User: My target is an NADPH-dependent FMN reductase-like domain-containing protein from Asticcacaulis: MTKLIAISGALRKASHTTALLRTLAKTAPDGVEIEVADVVDVPVYNQDLDVEPNPAAVETLRAQVNAADGIIIASPEYNYAMPGSTKNIIDWLSRPYGKAALVGKPVLIITTSPGSTGGVRAQSQIRGTLAAIGAHPLGGAEVVIAGIDKKFVDGDFADETNLKFILSSLDRLLAEITLRK

The starting design is a 94-residue minibinder: GEEELEANLAFLEDLKDRLRDVVEDSDDLDDDQKERFEIALENIHSVAKQMVEGGGPDMTIDEIGEFMVYQASLAEPGLAPEFAAALRAAQAAR

In silico complex, binder last:
């Protein structure tokens, strides 16, 4: 059983980005478990808080990521960049030095937008940040979801072209997980 | 207008076909690699169509074509020169 932790950079309850991840969790391929992390209570990174005991939400998230074989990070794009919330999650997961939960983790990046560009600019920023801290963002064509708000049926993500590519990208993530073990 | 939109969509369809041909004509890729590229290419084209249809002021049709080639080149880096040539050919045919 391969364990994946899916993290949404969008905090609002009605986020389409989070809803996309919930669809993936419900429809995970055989032999794969996808758990959507609850990150709403992760505080803004503050080094004064990064002491024992850590905030409870941070301890939970770090434990989930440490136990995972791979990570899915889905993020909207705000102002041509990753949201502060996406960066904040990565900041907490980049510490403690020498034991950071994201180090060595294969990561699939999904970016989203209600607009036509689907978060293409956030892709490079997230990829660069993950690589710099020692995570392994997946190479290849980028998973960019434009017009995400129009792609749901009865609360589930339903765009067939996007889903086919997301599943193909998950297969590449799983292959990367196998190679690194 | 509608004529420009139709011309832009036709350009993207032509570019998609040319990018597919580059991969299908490659002697260096196996059938699984070609199939994975086709799945990626359909997604890349779908995003490009939404860029054209959404009318965002941020990208010209040439920049949207460059987006398609960029993503294709991420999918198959060894074919990047051929993908760039496909873009130029599609632009010339327009």
């Amino acid at each position: 059983m391969t364990k994946l932790i899916a993290i949404s950079g969008a905090l609002r309850k009605a986020s389409h980005t989070t809803a996309l991840l919930r669809t993936l969790a419900k429809t995970a391929p055989d032999g794969v478990e996808i758990e959507v992390a609850d990150v709403v209570d992760v505080p803004v990174y503050n080094q004064d808080l990064d002491v024992e005991p850590n905030p409870a939400a941070v301890e939970t998230l770090r434990a989930q990521v440490n136990a995972a074989d791979g990570i899915i990070i889905a993020s909207p794009e705000y102002n041509y960049a990753m949201p502060g919330s996406t960066k904040n999650i990565i900041d907490w997961l980049s510490r403690p030095y020498g034991k950071a939960a994201l180090v060595g983790k294969p990561v699939l990046i999904i970016t989203t937008s209600p607009g036509s560009t689907g978060g293409v600019r956030a892709q490079s920023q997230i990829r660069g940040t993950l690589a710099a801290i020692g995570a392994h963002p997946l190479g290849g064509a980028e998973v960019v979801i434009a017009g995400i708000d129009k792609k749901f049926v009865d609360g589930d993500f339903a765009d067939e072209t996007n889903l086919k590519f997301i599943l193909s990208s998950l297969d590449r993530l799983l292959a990367e997980i196998t190679l690194r073990k | 207008g509608e004529e420009e939109l139709e011309a832009n969509l036709a350009f993207l369809e032509d570019l998609k076909d040319r990018l597919r041909d580059v991969v299908e004509d490659s002697d260096d890729l196996d059938d699984d690699q070609k199939e994975r590229f086709e799945i990626a290419l359909e997604n890349i084209h779908s995003v490009a169509k939404q860029m054209v249809e959404g009318g965002g002021p941020d990208m010209t049709i040439d920049e949207i074509g460059e987006f398609m080639v960029y993503q294709a080149s991420l999918a198959e880096p060894g074919l990047a020169p051929e993908f760039a040539a496909a873009l130029r050919a599609a632009q010339a045919a327009r």

How does it sit on the target?

Advisor: All structures and binding outcomes here are computed predictions, not measurements. On binder helix 2, I39, A40 and N43 gather around target F165. N43 also hydrogen-bonds to target N162, and Q50 to target K151. The binder's loop residue D58 pairs with target R121. On helix 3, F67 meets target V120, while Q71 and L74 lie against target E142.

From here on, Y80 and all residues numbered above 100 are the target's, and the rest are the binder's. Each candidate is compared with its parent, the best design so far.

User: L74 rests against G140 and E142. Could L74S cost the binder some of its grip?

Advisor: Yes, the predicted grip loosens, so the parent stays. Serine keeps G140 but loses E142, probably because it is too short to cover both.

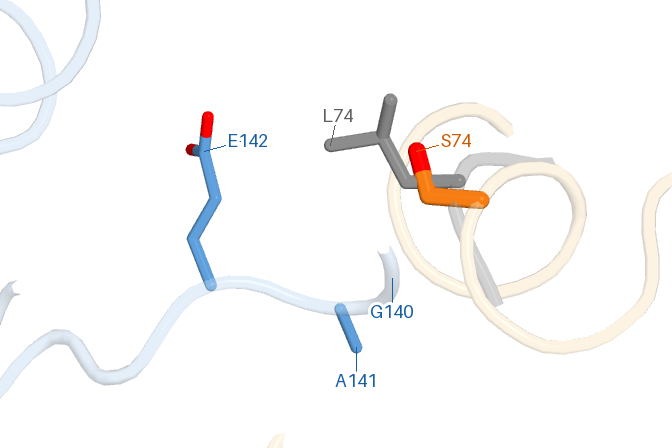
L74S beside target G140, A141 and E142, with the old side chain gray, the new one orange and target residues blue. The close-ups each come from a single predicted structure, whose polar contacts are dashed; the text follows the consensus of the predictions, so the two can differ.

User: D58 forms a salt bridge with R121, and Y70 grazes E142. Will the target be bound less tightly after D58Y and Y70M?

Advisor: Yes, less tightly in the prediction, and both are dropped. Neither new residue holds a steady contact. The lost charge pair is a plausible cause, though the mutations aren't separated.

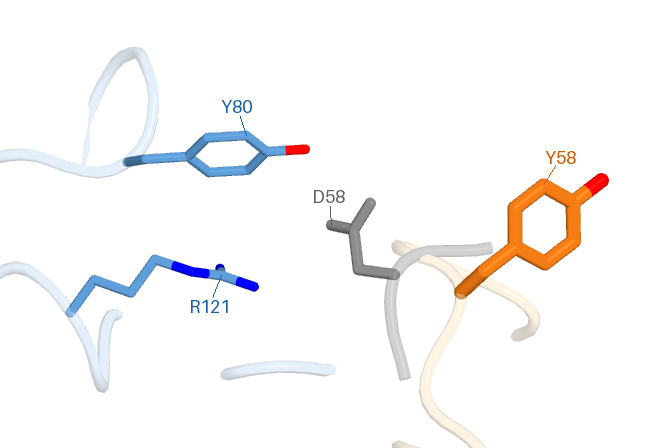
D58Y with target Y80 and R121.

User: Q50 touches A146 and hydrogen-bonds to K151, while M59 has no stable partner. What are Q50D and M59F likely to do to binding?

Advisor: They are predicted to enhance it, making this the parent. D50 keeps A146 and forms a salt bridge with K151, and F59 settles against T117, V120 and R121. Elsewhere, S46 gains T161, V47 gains V144 and D58 gains T117. The charge pair, the aromatic packing or both may be responsible.

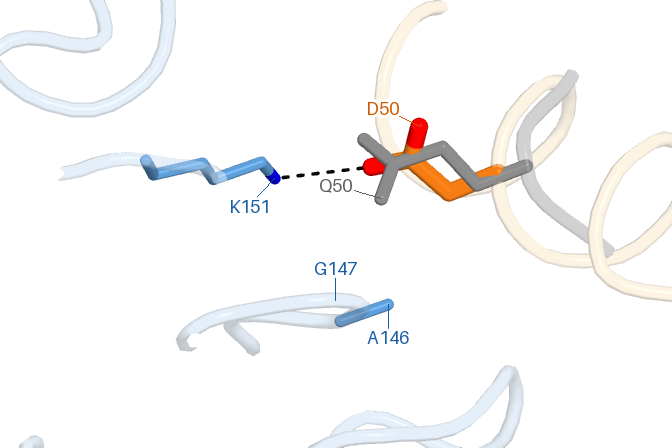
Q50D with target A146, G147 and K151.

User: N43 contacts N162 and F165, D50 contacts A146 and K151, and Y70 skims E142. Could N43H, D50E and Y70R loosen the grip?

Advisor: No, the modelled grip tightens, and all three carry forward. H43 retains asparagine's contacts while also touching V144 and hydrogen-bonding to its backbone. E50 keeps the same partners, R70 has no steady one, and S46 eases off T161. Histidine's link to the target strand may help, but this candidate doesn't isolate it.

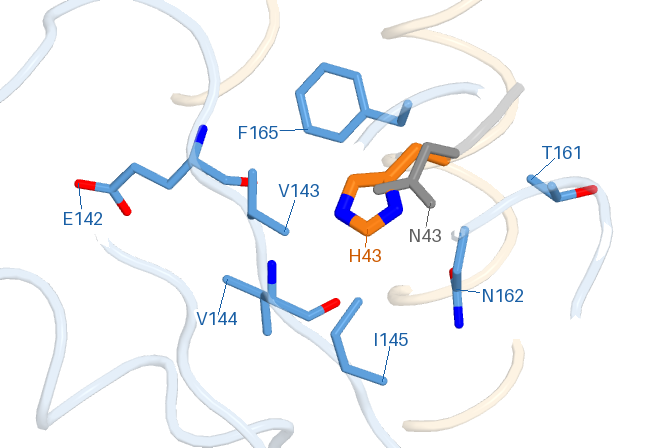
N43H with target V144, N162 and F165.

User: K49 makes no lasting contact. Will the target be held less tightly after K49E?

Advisor: No, about equally tightly by prediction, so the parent stands. Glutamate finds no partner either, which may be why reversing the charge matters little.

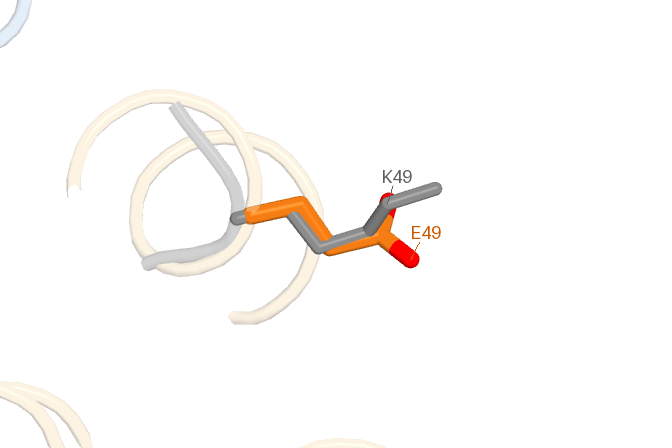
K49E, with no target residue near enough to draw.

User: H43 hydrogen-bonds to N162 and the V144 backbone, and leans on V144 and F165. What's H43N likely to do?

Advisor: It is expected to diminish binding, so H43 stays. Asparagine keeps N162 and F165 but loses V144, suggesting that the strand contact is part of histidine's value.

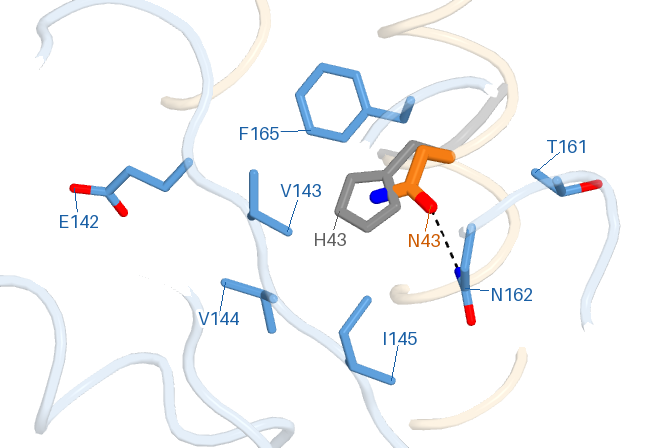
H43N with target V144, N162 and F165.

User: R36 lies against R172, and H43 links V144 with N162. Could R36E with H43Y cost some grip?

Advisor: Yes, the computed grip loosens greatly, and neither is kept. E36 gains a salt bridge with R172. Y43 still bonds to the V144 backbone but loses the N162 hydrogen bond, and F59 loses R121. The larger ring may fit poorly, though either mutation could contribute.

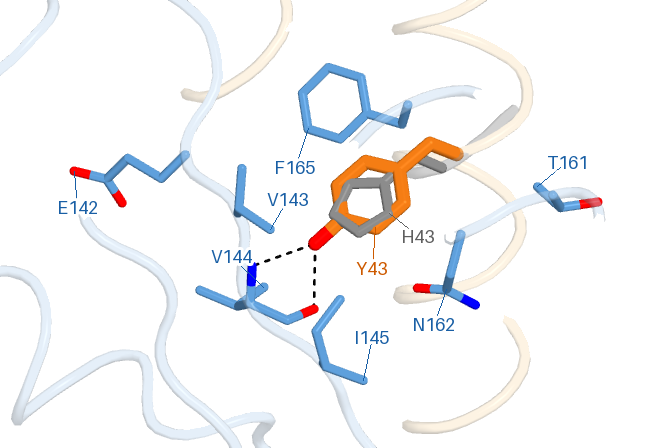
H43Y with target V144, N162 and F165.

User: A75 just brushes G140 and A141. Will binding be less tight if A75V accompanies H43Y at that same V144 and N162 site?

Advisor: Yes, far less tight in the model, so the parent remains. Y43 bonds to the E142 and V144 backbones but not to N162, and V75 only grazes A141. L74 trades E142 for A141, and R36 loses R172. Backbone bonds apparently can't offset the pair's costs.

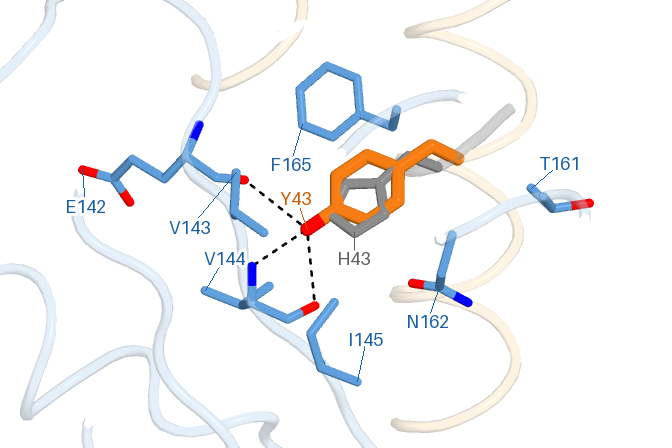
H43Y with target E142, V144, N162 and F165.

User: E42 hardly reaches T161. What's E42D likely to do?

Advisor: Likely nothing much, by prediction, and it isn't adopted. D42 is similarly marginal, suggesting a peripheral position. R36 loses R172 without evident cost.

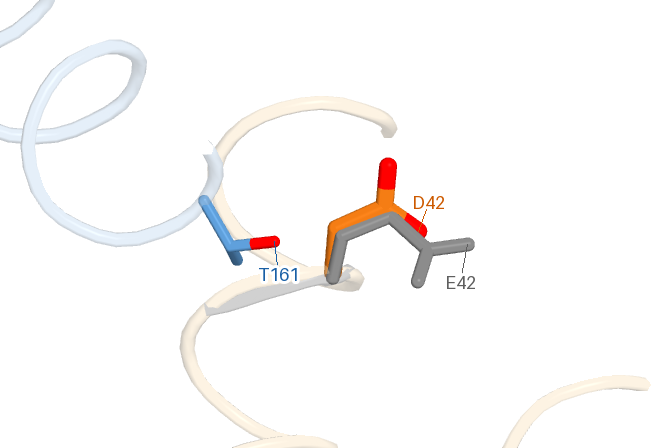
E42D with target T161.

User: In this parent, D58 hydrogen-bonds to target Y80 and touches T117. Could D58E weaken the grip?

Advisor: No, the predicted grip stays about as before, and D58 remains. E58 only skims Y80, and R36 loses R172, so the lost contacts seem to contribute little.

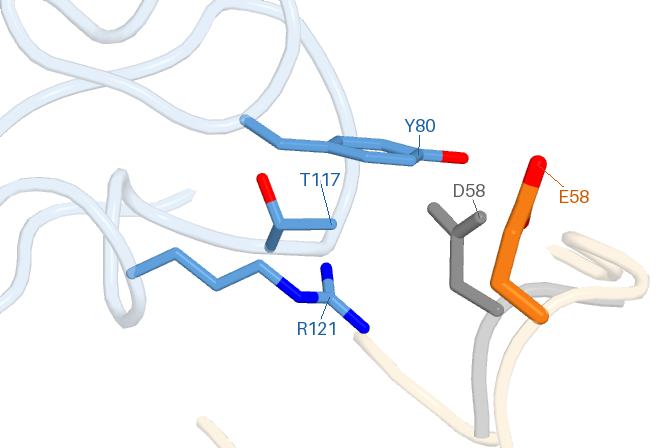
D58E with target Y80, T117 and R121.

User: H43 holds V144, N162 and F165; E50 meets A146 and K151; F59 covers T117, V120 and R121. Will the target be bound less tightly after H43W, E50I and F59E?

Advisor: Yes, predicted binding is far weaker, and the candidate is dropped. The binder can't be placed reliably, so its contacts are unknown. Added bulk at 43, lost charge at 50 and the missing ring at 59 are all suspects.

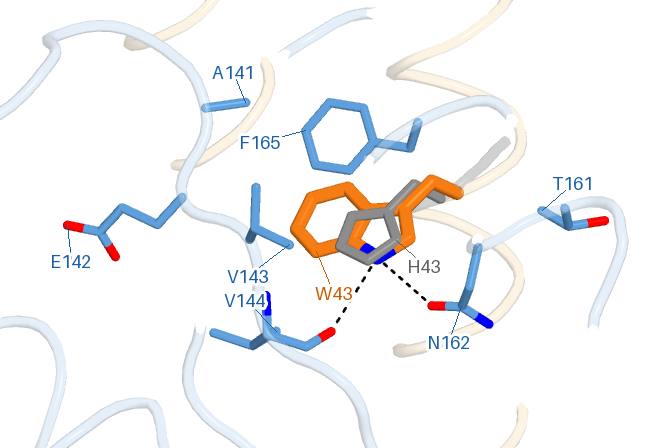
H43W with target E142, V144, N162 and F165.

User: A75 is only lightly in touch with G140 and A141. What's A75Y likely to do?

Advisor: It is predicted to diminish binding sharply, so alanine stays. Tyrosine presses against A141, and R36 loses R172. Those contacts don't explain so large a drop, though the ring may lack room.

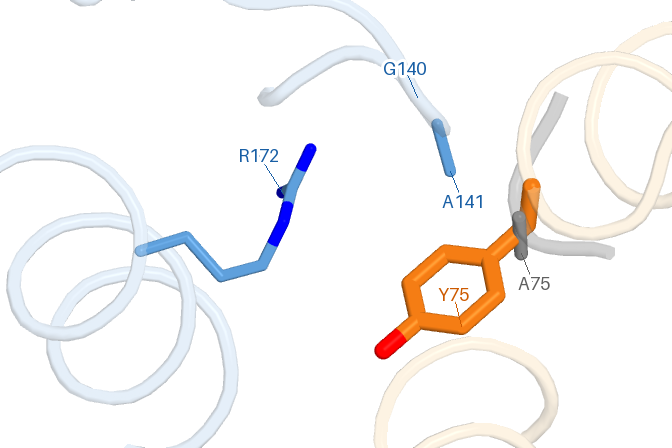
A75Y with target G140, A141 and R172.

User: V47 sits against V144, and M51 against V120. Could V47F and M51S cost some grip?

Advisor: No, the modelled grip is about the same, and the parent stands. F47 spreads across T117, V120, V144 and A146, while S51 merely grazes S116. A gain at one position may cancel a loss at the other.

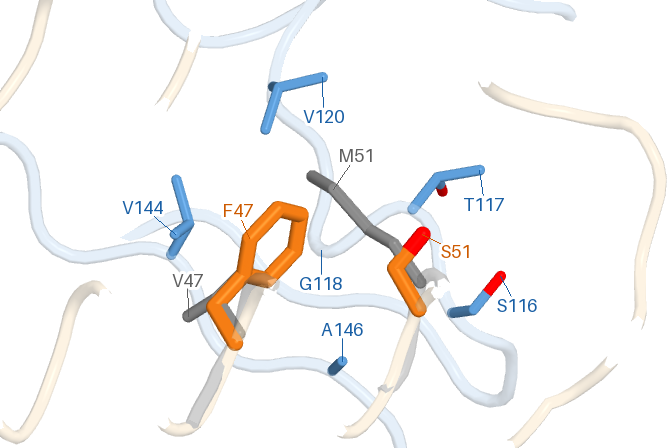
V47F and M51S with target S116, T117, V120, V144 and A146.

User: F67 rests on V120. Will the target be held less tightly after F67R?

Advisor: No, more tightly in the prediction, and this becomes the parent. Arginine still lies against V120. M51 gains T117 and D58 pairs with R121, while R36 loses R172 and L74 loses E142. The benefit may come from these shifts or from positive charge near the acidic E142, though R67 shows no salt bridge.

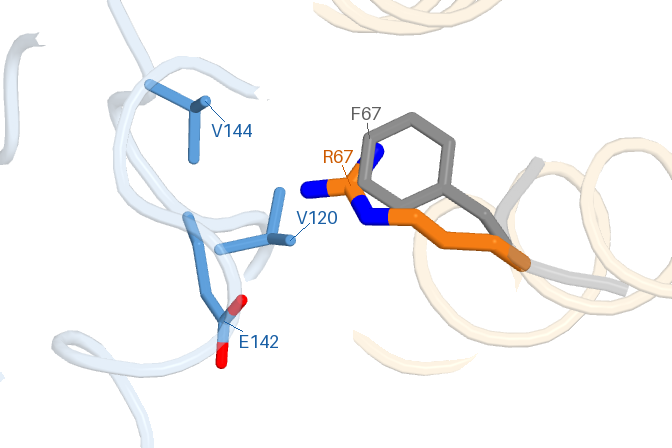
F67R with target V120, E142 and V144.

User: H43 now bonds to N162 and the E142 and V144 backbones. D58 pairs with R121, and F59 covers T117, V120 and R121. What are H43L, D58E and F59Q likely to do?

Advisor: They are expected to diminish binding greatly, and none is kept. L43 touches N162 and F165 without hydrogen bonds, Q59 has no steady partner, and E58 preserves the salt bridge. E50 gains S116, while M51 loses T117. The losses at 43 and 59 are both plausible causes.

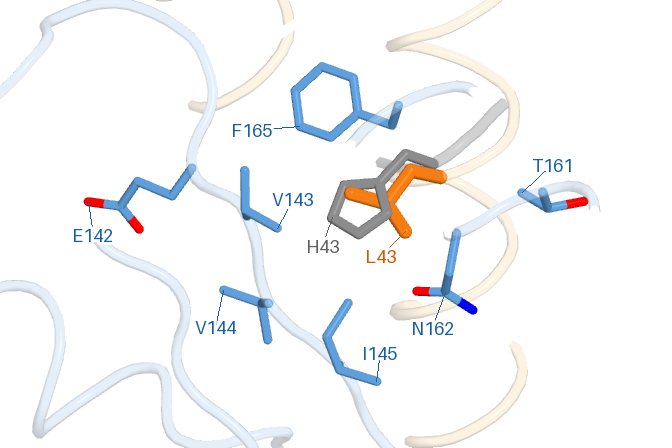
H43L with target E142, V144, N162 and F165.

User: H43 has those same bonds, and L74 touches G140. Could H43N with L74V loosen the grip?

Advisor: Yes, the computed grip is much looser, so the parent stays. N43 keeps N162 and F165 but releases the strand. V74 still touches G140, while Q71 loses a hydrogen bond to E142. Weakening both helices' links to that strand may explain the drop.

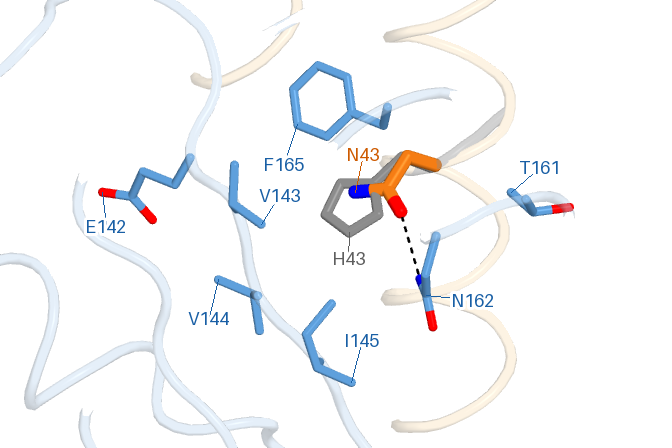
H43N with target E142, V144, N162 and F165.

User: S46 brushes T161 and N162, beside H43's link between N162 and the strand. Will binding be less tight after H43W and S46N?

Advisor: Yes, less tight by prediction, and both are dropped. W43 keeps the E142 backbone bond but not those to V144 or N162, and N46 meets T161. I39 and A40 lose F165, and M51 loses V120, so the added bulk may displace helix 2.

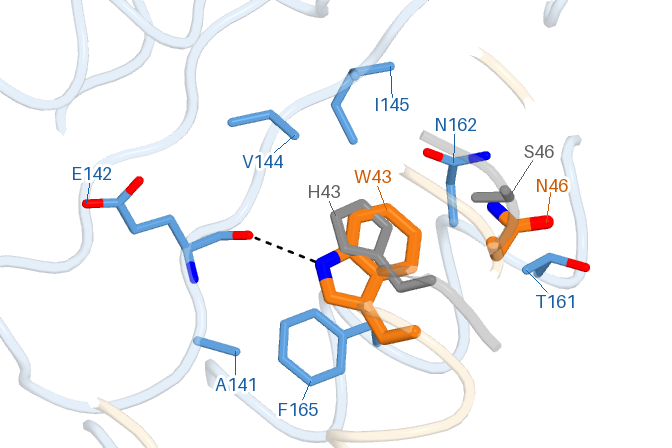
H43W and S46N with target E142, V144, T161, N162 and F165.

User: With H43 bonded to E142, V144 and N162, what's H43Y alone likely to do?

Advisor: It is predicted to diminish binding, so histidine remains. Tyrosine touches V143, I145, T161, N162 and F165, but hydrogen-bonds only to the V144 backbone. M51 and R67 lose V120, and F59 loses R121. Broader packing seemingly can't replace histidine's compact, polar fit.

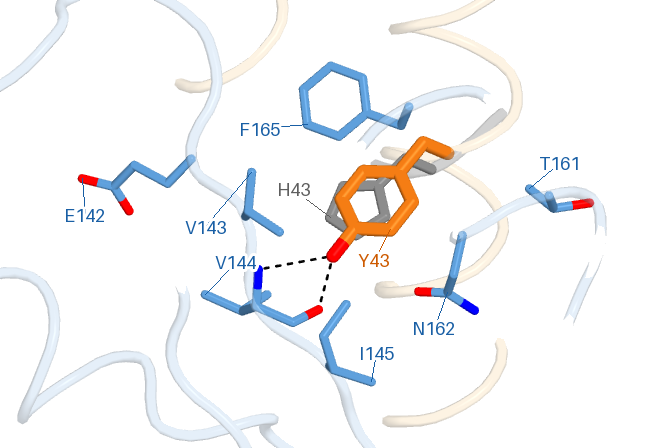
H43Y with target V143, V144, I145, T161, N162 and F165.

User: Which design comes out best overall?

Advisor: The one carrying N43H, Q50E (by way of D50), M59F, F67R and Y70R: GEEELEANLAFLEDLKDRLRDVVEDSDDLDDDQKERFEIALEHIHSVAKEMVEGGGPDFTIDEIGERMVRQASLAEPGLAPEFAAALRAAQAAR

It is predicted to bind far better than the start, with a confidently modelled interface.

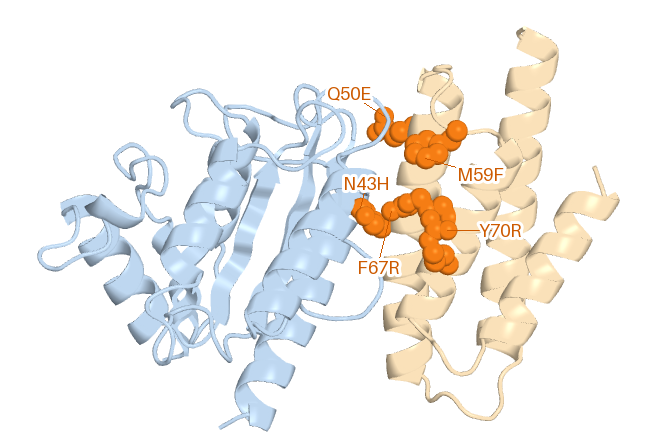
The final complex, with the target pale blue, the binder pale orange and side chains that differ from the start as orange spheres.

User: What does this target want from a binder?

Advisor: The predictions most clearly favor histidine at binder position 43. Its small ring has two nitrogens available for hydrogen bonding, and it is the only residue tried that bonds to both the target's V144 backbone and N162. Around it, nonpolar I39 and A40 cover F165, V47 meets V144, and Q71 hydrogen-bonds to E142, though none of these is tested alone.

They also favor arginine over phenylalanine at 67, beside V120, and leucine over serine at 74. The best design has acidic residues at 50 and 58 facing K151 and R121, with M51 and aromatic F59 over T117 and V120, although the evidence for 50, 51 and 59 comes from combined mutations. Positions 42 and 49 tolerate the changes tried, and 58 accepts glutamate.

The predictions argue against asparagine or tyrosine at 43 and a bulky ring at 75. Leucine or tryptophan at 43, polar replacements for F59 and removing the acid at 58 also look unfavorable, but appear only alongside other mutations.